User: Which surface of the target, a DUF3979 family protein from Bacillaceae, does this 74-residue minibinder cover?

Target sequence: MIHDTLQTFFKASPKQDQRNYFRYLLIEEDGKYAICESASESEDSAKSSISLSYNEENELKLVWHKGGRPIVTVQNIAVGKVAVTKDEDEESLQFVLERMPSRMVKVQLKPFFAVDLSMYWEVCEDCD

Starting binder: QKLKYKIKRFRAKDEDGNTNYYFHFLIYYDDDDEDDEYDFPPPFNLPNYEIEEKVVDEEEFQKLFDKASKRLRQ

Predicted structure:
């Protein structure tokens, strides 16, 4: 489901590193983004990029690079549903966790890059 | 553009009276234009909840984000 949804969303084929992994590399460009289909370069350390990798079992890996280093890494996420927003004002992807639908990873690509991780902590022992 | 690191804590009581916390870990570009501020909704319907939010530096955020990311994998 990730594969079909992202192909429709991006209207482009992902790169395939291994038989089980597909990858989109998204480069930030002045309030929008471009899909990098051939190169994985970081010659411009001022540019921001988001890598979305997934396998046939719908396990997601997300890496946001800026300044030549990863500032966000989320991996081993079992995705049960992908919700999309694609209109003039917003382009974003919500990856809802398979086992806990109240948990999600949301990636906004337009108007600017943003990532939200919604988490549930079972119990606050002391709230400190 | 600079990155902003924000943590939102939602505090709600369940039916048994236990206090539960939900956390949003938000990374976005800082912009002086108010229209560019990004705000995620809570993960599900929380009719009686309190919100605390805090803009933090990268070091504090990374510490808490790593802890949260570990819980996502469980």
């Amino acid at each position: 489901m990730i594969h079909d949804t992202l192909q429709t969303f991006f209207k482009a084929s992902p790169k395939q590193d291994q038989r089980n992994y597909f990858r989109y590399l998204l480069i930030e460009e002045d309030g929008k983004y471009a899909i990098c289909e051939s190169a994985s370069e970081s010659e411009d350390s001022a540019k921001s990029s988001i890598s979305l990798s997934y396998n046939e079992e719908n396990e997601l890996k997300l890496v946001w690079h800026k300044g030549g280093r990863p500032i966000v890494t989320v991996q081993n996420i079992a995705v049960g549903k992908v919700a999309v927003t694609k209109d003039e004002d917003e382009e974003s992807l919500q990856f809802v966790l398979e086992r806990m639908p109240s948990r999600m990873v949301k990636v906004q690509l337009k108007p600017f890059f943003a990532v939200d991780l919604s988490m549930y902590w079972e119990v606050c022992e002391d709230c400190d | 553009q600079k990155l902003k690191y924000k943590i939102k804590r939602f505090r709600a009581k369940d039916e048994d009276g236990n206090t539960n916390y939900y956390f949003h870990f938000l990374i976005y570009y800082d912009d002086d234009d108010e229209d560019d501020e990004y705000d995620f909704p809570p993960p599900f319907n929380l009719p009686n909840y309190e919100i605390e939010e805090k803009v933090v530096d990268e070091e504090e955020f990374q510490k808490l984000f790593d802890k949260a990311s570990k819980r996502l994998r469980q």

Advisor: It covers a group of strands and their adjoining loops. The binder's second strand pairs with the target's backbone from Val115 to Trp121, with a binder helix on one side and a loop on the other. All structures and binding outcomes here are computed predictions, not measurements.

User: Which way do the binder mutations Arg9His and Phe23Asn shift predicted affinity?

Advisor: Neither way; it likely stays about the same. Asn23 keeps the backbone hydrogen bond to target Met119 and the contact with target Trp121, suggesting that this position can do without a ring. Position 9, in the first strand, merely goes from grazing target Cys127 to grazing Trp121. The starting design remains the parent sequence, the best so far, on which each round builds.

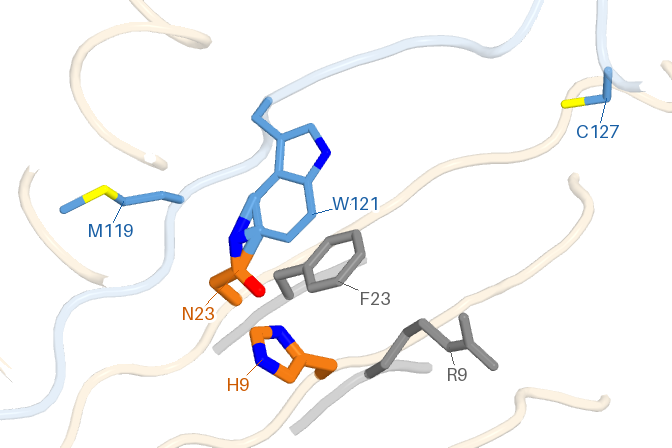
Phe23Asn and Arg9His near target Met119, Trp121 and Cys127, with old side chains gray, new ones orange and target residues blue. Each close-up shows one of several predicted models, with close polar atoms joined by dashes; the description keeps to bonds found in a majority of the models.

User: For Tyr38Asn with Phe40Ser, what is the direction of any change in binding?

Advisor: Downward: predicted binding deteriorates, and the pair is dropped. In the parent's loop, Tyr38 hydrogen-bonds to target Lys106 and lies against Gln108, Phe112 and Ala114, while Phe40 covers target Lys106, Val115 and Asp116. The variant has no reliable pose. Small polar side chains probably cannot cover the patch as the rings do.

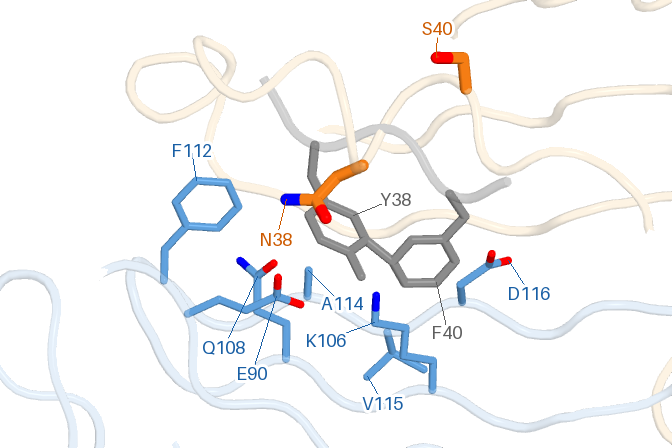
Tyr38Asn and Phe40Ser laid onto the parent's pose, near target Lys106, Phe112 and Asp116.

User: How do Phe25Leu and Arg71Met alter the interaction?

Advisor: It is predicted to diminish, so neither is kept. Phe25, in the pairing strand, bonds through its backbone to target Leu117 and touches Met119. Arg71, in the helix, rests on target Met119 and Trp121, with a backbone hydrogen bond to Arg103. The variant's placement is uncertain, and this round cannot separate the two mutations.

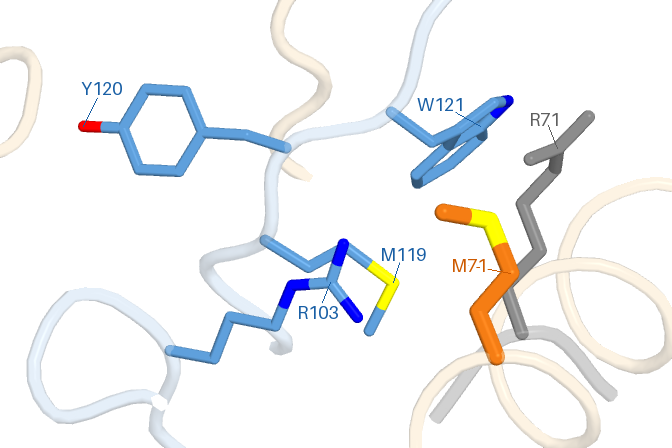
Arg71Met beside target Arg103, Met119, Tyr120 and Trp121.

User: Is the binder improved by Arg71Met alone?

Advisor: It appears not; predicted binding worsens, again without a dependable pose. This mutation could therefore explain the previous loss, leaving Phe25Leu unjudged. Methionine is long and flexible but lacks arginine's flat, charged tip, which may suit the ring of target Trp121.

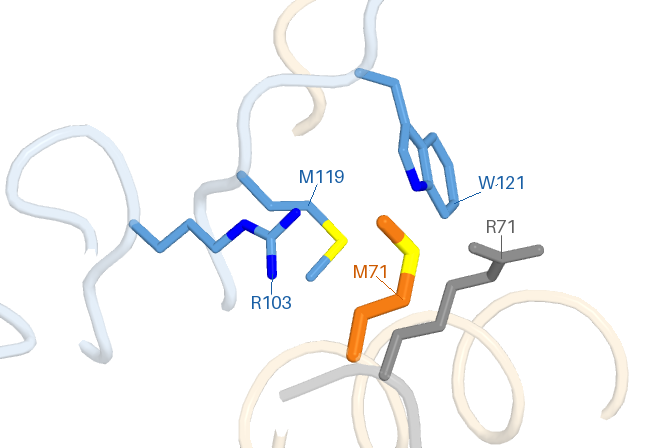
Arg71Met with target Arg103, Met119 and Trp121.

User: Does Arg71Leu weaken or strengthen binding?

Advisor: It weakens predicted binding, and Arg71 stays. Leucine might seem a match for target Met119 and Trp121, yet no trustworthy complex emerges. Hydrophobicity alone apparently cannot replace arginine's reach and polar end.

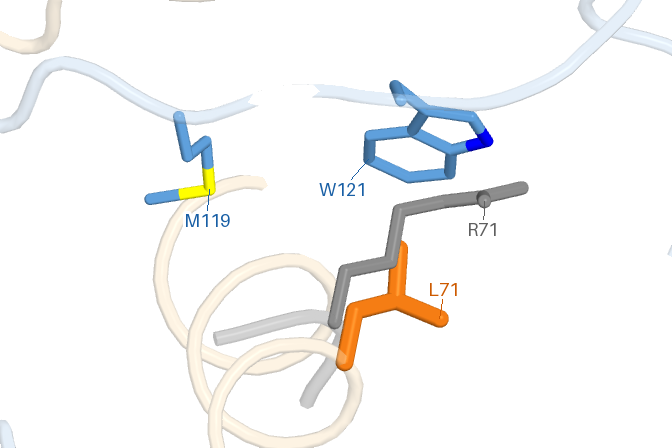
Arg71Leu next to target Met119 and Trp121.

User: Which way do Phe23Tyr and Phe25Pro shift affinity?

Advisor: Downward; it likely drops, and both are discarded. The parent's backbone at these positions pairs with target Met119 and Leu117, while the variant cannot be placed with confidence. Proline is the likelier culprit, since it lacks an amide hydrogen and disrupts strands, but it is not tested alone.

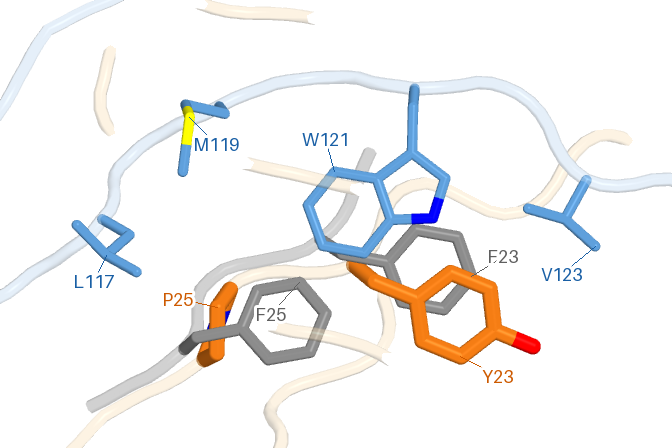
Phe23Tyr and Phe25Pro near target Leu117, Met119 and Trp121.

User: For Tyr22Ala, Phe25Asp and Ile27Met, does binding change direction?

Advisor: It goes downward: predicted binding deteriorates, and the parent stands. In its pairing strand, Tyr22 touches target Tyr120, Phe25 touches target Met119, and Ile27 meets target Trp64 and Val72. The variant's pose is unresolved. A charged aspartate among hydrophobic groups is plausibly costly, though the other mutations may contribute.

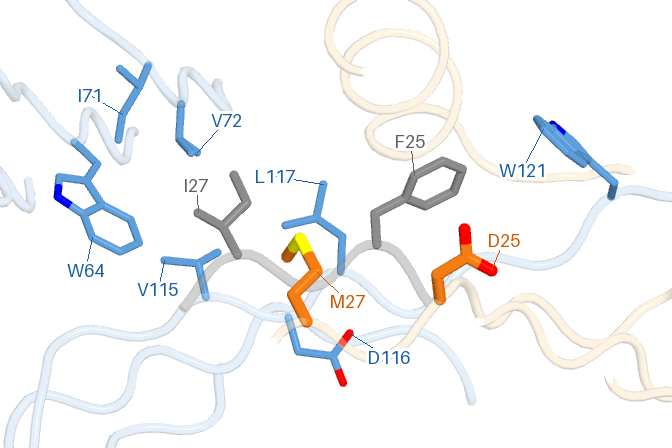
Ile27Met and Phe25Asp laid onto the parent's pose, near target Trp64, Val72 and Leu117.

User: How do Glu58Asp and Arg73Gln alter the interaction?

Advisor: The modelled interaction is diminished, so the pair is set aside. In the parent's helix, Glu58 forms a salt bridge with target Arg69, and Arg73 lies along target Gln75 and Asn76. Both replacements are shorter and may not reach those partners, although no reliable pose is available to check this.

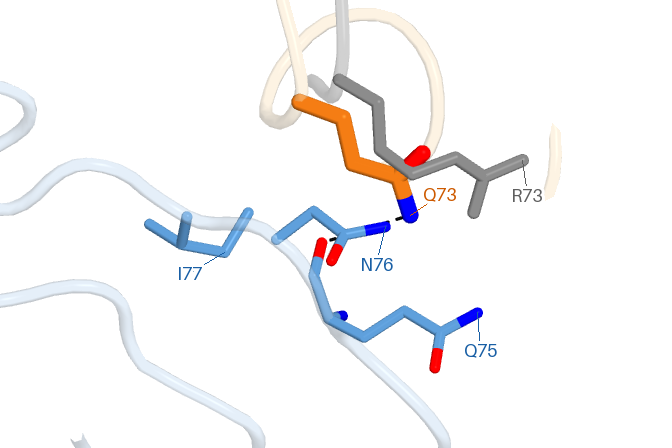
Arg73Gln by target Gln75, Asn76 and Ile77.

User: Is the binder improved by Thr19Tyr?

Advisor: It appears so; predicted binding rises, and Tyr19 enters the parent sequence. Thr19, in the second strand, has no lasting target contact, and tyrosine only brushes target Glu122. Elsewhere, binder Arg9 gains a salt bridge to target Asp128 and binder Gln62 meets target Ile71. The benefit may be indirect, as the new ring's own contact explains little.

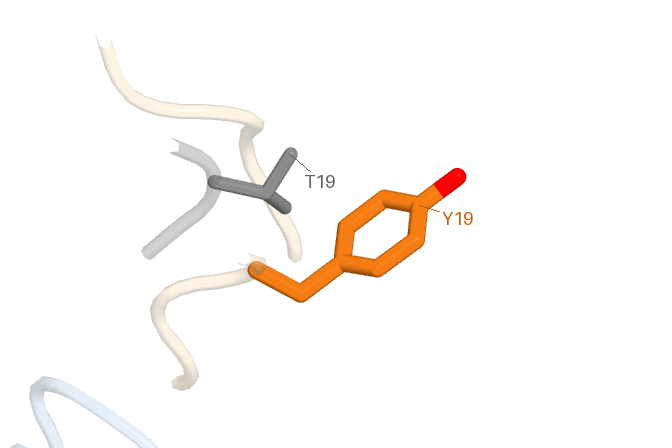
Thr19Tyr, with no target residue close enough to draw.

User: Do Tyr21Lys and Tyr22Glu weaken or strengthen binding?

Advisor: They weaken it greatly in the prediction and are not kept. Tyr21 pairs with the backbone of target Trp121, touches Cys124 and Cys127, and hydrogen-bonds to Asp128; Tyr22 leans on target Tyr120. The variant finds no convincing pose. Swapping neighbouring rings for charges may unsettle this end of the strand, but neither mutation can be blamed individually.

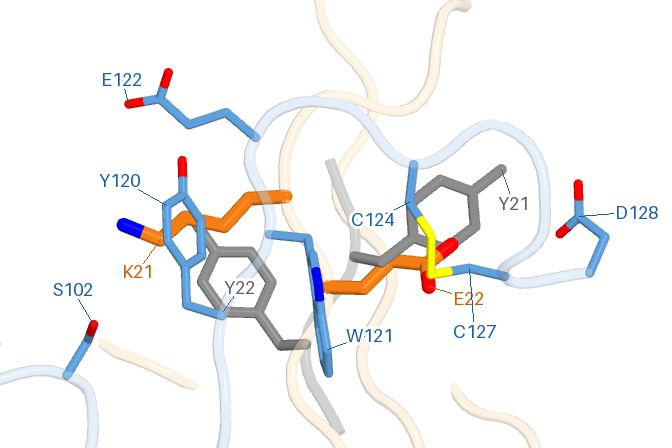
Tyr21Lys and Tyr22Glu laid onto the parent's pose, near target Tyr120, Trp121 and Asp128.

User: Which way do Arg71Glu and Leu72Met shift affinity?

Advisor: Downward; it likely drops, leaving the parent unchanged. Binder Arg71 sits near the like-charged target Arg103, so an acid might look attractive, and Leu72 touches target Arg103 and Met119. Yet the variant's placement is doubtful. That fits a need for arginine against target Trp121, though Leu72Met may share responsibility.

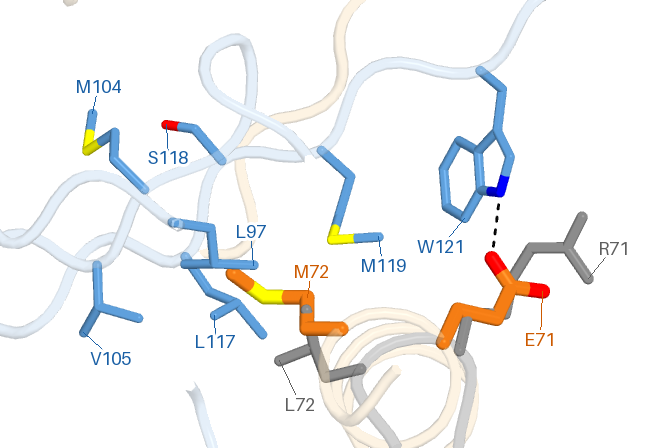
Leu72Met and Arg71Glu near target Leu117, Met119 and Trp121.

User: For Tyr21Lys, Phe25Ala and Ile27Ala, what is the direction of any change?

Advisor: Steeply downward: predicted binding deteriorates badly, and the set is dropped. The parent's side chains here reach target Cys127 and Asp128, Met119, and Trp64 and Val72, respectively. No credible pose remains. Stripping so much bulk from one strand may be too costly, and losing the central Phe25 is one suspect.

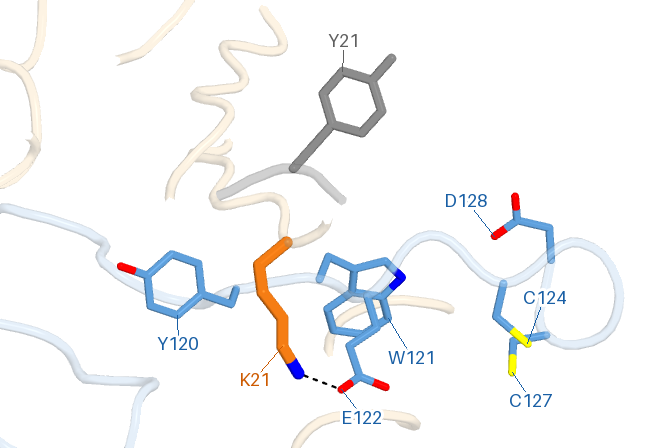
Tyr21Lys near target Trp121, Cys124, Cys127 and Asp128.

User: How do Tyr22Ser, Tyr29His and Leu72Trp alter the interaction?

Advisor: They leave the predicted interaction essentially unaltered, so the parent stays. Ser22 only skims target Tyr120, where tyrosine makes firmer contact, and His29 retains the backbone bond to target Phe113. Trp72 keeps leucine's contacts with target Arg103 and Met119 and adds Val74 and Ile77, while binder Lys67 loses its salt bridge to target Asp126. These positions seem tolerant, although gains and losses could be cancelling.

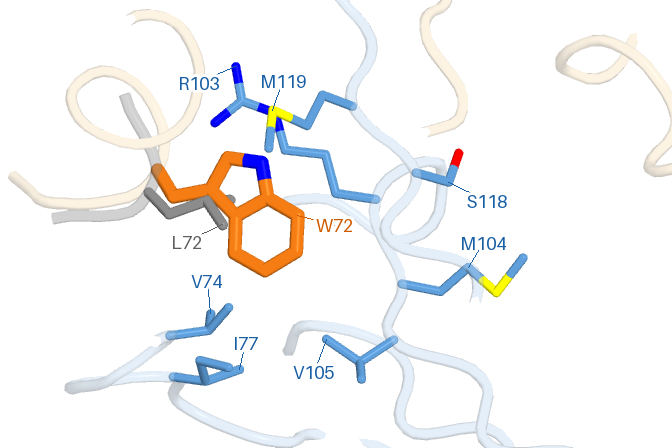
Leu72Trp among target Val74, Ile77, Arg103 and Met119.

User: Is the binder improved by Leu3Ile and Lys67Arg?

Advisor: It appears not; predicted binding worsens sharply, and both are discarded. Leu3, in the first strand, sits against target Trp64 and Lys66, and helix residue Lys67 bridges to target Asp126. The variant has no dependable pose. Both mutations preserve the general chemistry, so shape may matter, but the contacts do not explain so large a loss.

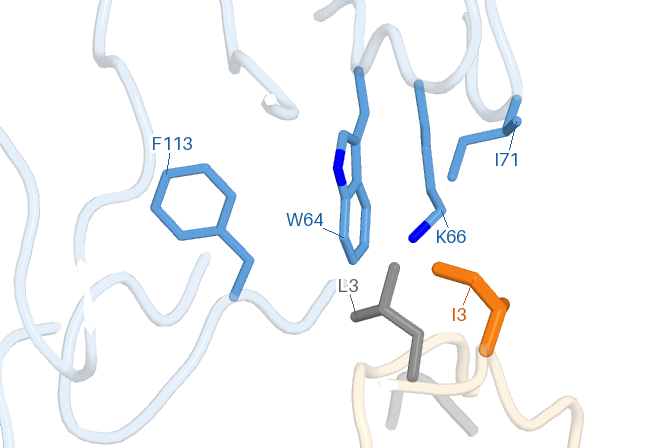
Leu3Ile near target Trp64, Lys66, Ile71 and Phe113.

User: Do Ile27Ala and Asp39Lys weaken or strengthen binding?

Advisor: They strengthen predicted binding, and both join the parent sequence. Ala27 gives up contact with target Trp64 and Val72 but keeps its backbone bond to Val115. Meanwhile binder His24 gains contact with target Ser118, and binder Phe25 with target Leu117, so a smaller side chain may let the strand settle. Loop position 39 has no stable contact before or after, though its charge reversal could contribute.

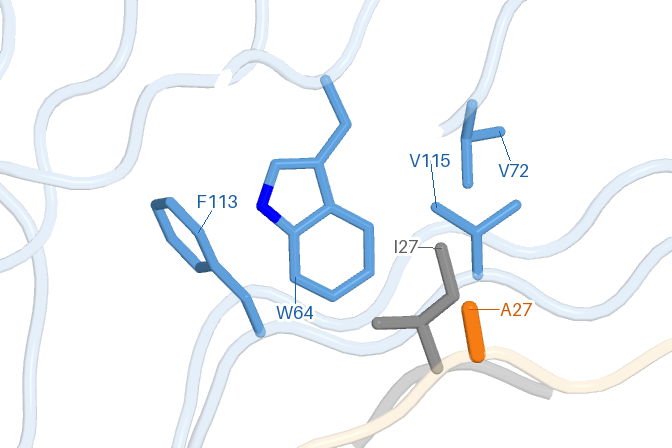
Ile27Ala facing target Trp64, Val72, Phe113 and Val115.

User: Which way do Phe40Asn and Glu58Gln shift affinity?

Advisor: Downward; it likely drops, and neither is retained. Asn40 hydrogen-bonds to target Asp116, replacing the ring's contact with Lys106 and Asp116. Gln58 bonds to the backbone of target Ile71 but loses the salt bridge to Arg69. The new hydrogen bonds apparently do not repay the lost ring and charge pair.

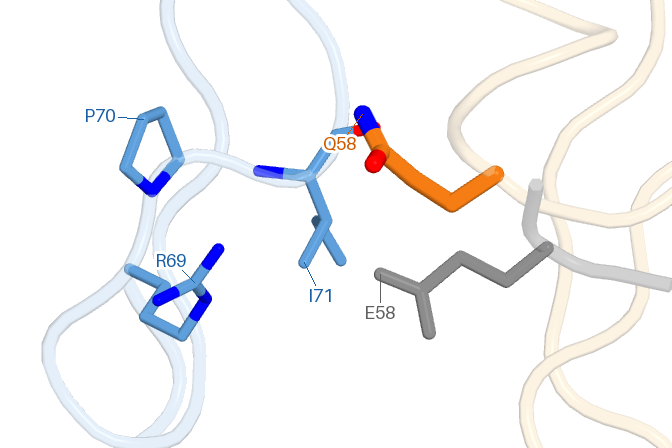
Glu58Gln beside target Arg69, Pro70 and Ile71.

User: For Ala12Gly with Phe44Pro, what is the direction of any change?

Advisor: Upward: predicted binding improves, and both are carried forward. In the parent, loop residue Phe44 has no persistent contact, whereas Pro44 nestles against target Tyr120 and makes a backbone hydrogen bond to it. Binder Tyr38 also gains a hydrogen bond to target Asp116. Proline may hold the loop in a useful shape. Position 12, in the first strand, has no steady contact either way, but an indirect effect remains possible.

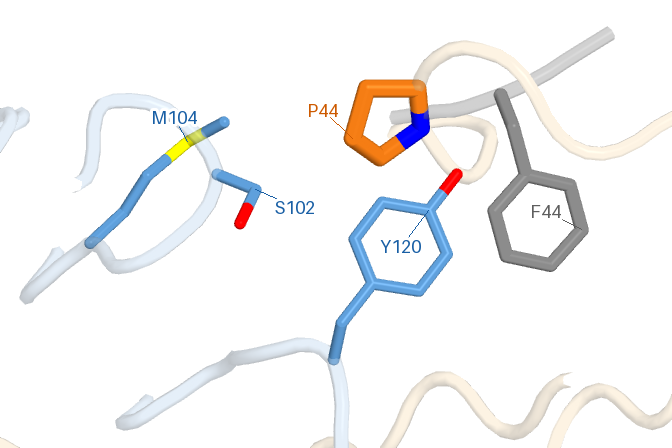
Phe44Pro near target Ser102, Met104 and Tyr120.

User: How do Tyr21Lys, Asp36Lys and Ser69Leu alter the interaction?

Advisor: The predicted interaction is enhanced, and all three enter the parent sequence. Helix residue Ser69 hardly reaches the target, but Leu69 fits against its hydrophobic Val74 and Leu117, a plausible source of the gain. In the loop, Lys36 keeps contact with target Pro111 but not Phe112. Lys21 loses tyrosine's contacts with target Cys127 and Asp128 while preserving the backbone bond to Trp121. Its earlier losses thus seem to depend on the accompanying mutations or the parent of that round.

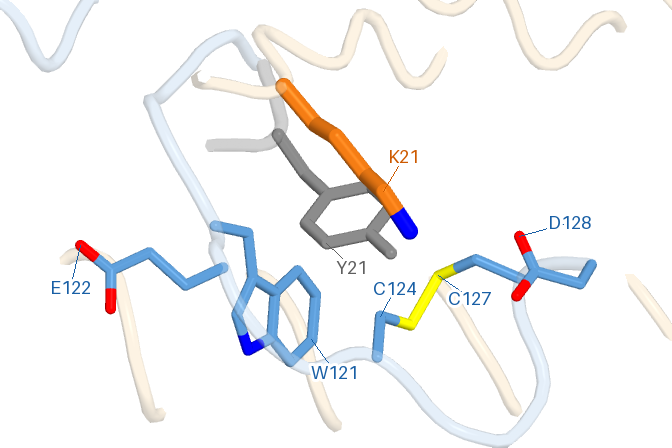
Tyr21Lys beside target Trp121, Glu122, Cys127 and Asp128.

User: Is the binder improved by Leu46Tyr?

Advisor: It appears not; predicted binding worsens greatly, and Leu46 stays. This loop leucine just grazes target Tyr120, while tyrosine makes no stable contact and the pose moves. Binder Lys21 loses its backbone bond to target Trp121, and binder Leu26 now pairs with target Leu117, suggesting a slipped strand register. The larger ring may disturb the loop, though its own contacts do not show how.

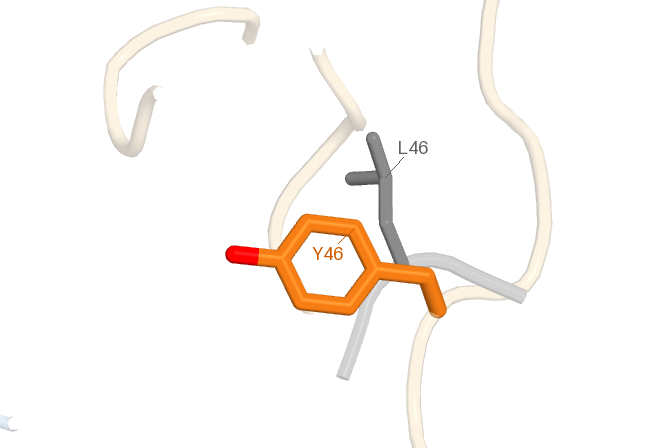
Leu46Tyr with the old binder laid onto the new pose and no target residue close enough to draw.

User: Which design is best overall?

Advisor: The one carrying Ala12Gly, Thr19Tyr, Tyr21Lys, Ile27Ala, Asp36Lys, Asp39Lys, Phe44Pro and Ser69Leu. It is predicted to bind far better than the start, with a confidently modelled interface.

Final binder: QKLKYKIKRFRGKDEDGNYNKYFHFLAYYDDDDEDKEYKFPPPPNLPNYEIEEKVVDEEEFQKLFDKALKRLRQ

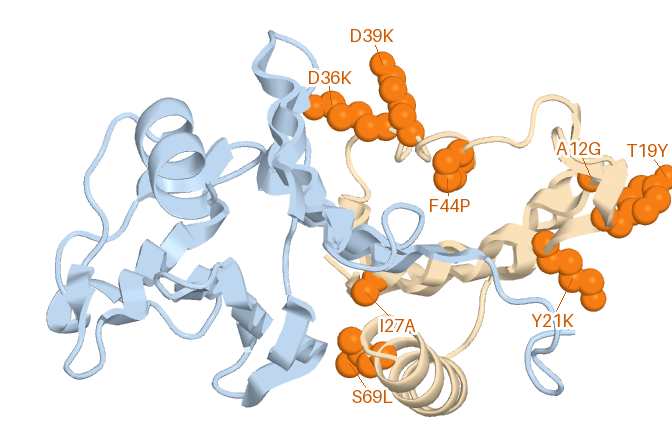
The whole final complex, target pale blue and binder pale orange, with side chains that differ from the start as orange spheres.

User: What does this target want from a binder?

Advisor: The predictions favor a strand paired in register, with binder positions 21, 23, 25, 27 and 29 bonded to the backbone of target Trp121, Met119, Leu117, Val115 and Phe113. Several of those side chains can vary, and alanine is enough at 27. Every variant replacing Phe25 fares worse, though always with other mutations present.

In the helix, they favor Arg71 against target Met119 and Trp121, hydrophobic side chains at 65, 69 and 72 over the patch around target Val74 and Leu117, and Glu58 and Lys67 opposite target Arg69 and Asp126. In the loop, they favor rings at 38 and 40 and proline at 44, while Leu3 rests on target Trp64. Much of this comes from combined mutations, so individual credit is tentative.

The clearest things to avoid are methionine or leucine at 71 and tyrosine at 46. The predictions also discourage proline or charge at 25, small polar replacements for the loop rings, and shortening or neutralizing Glu58.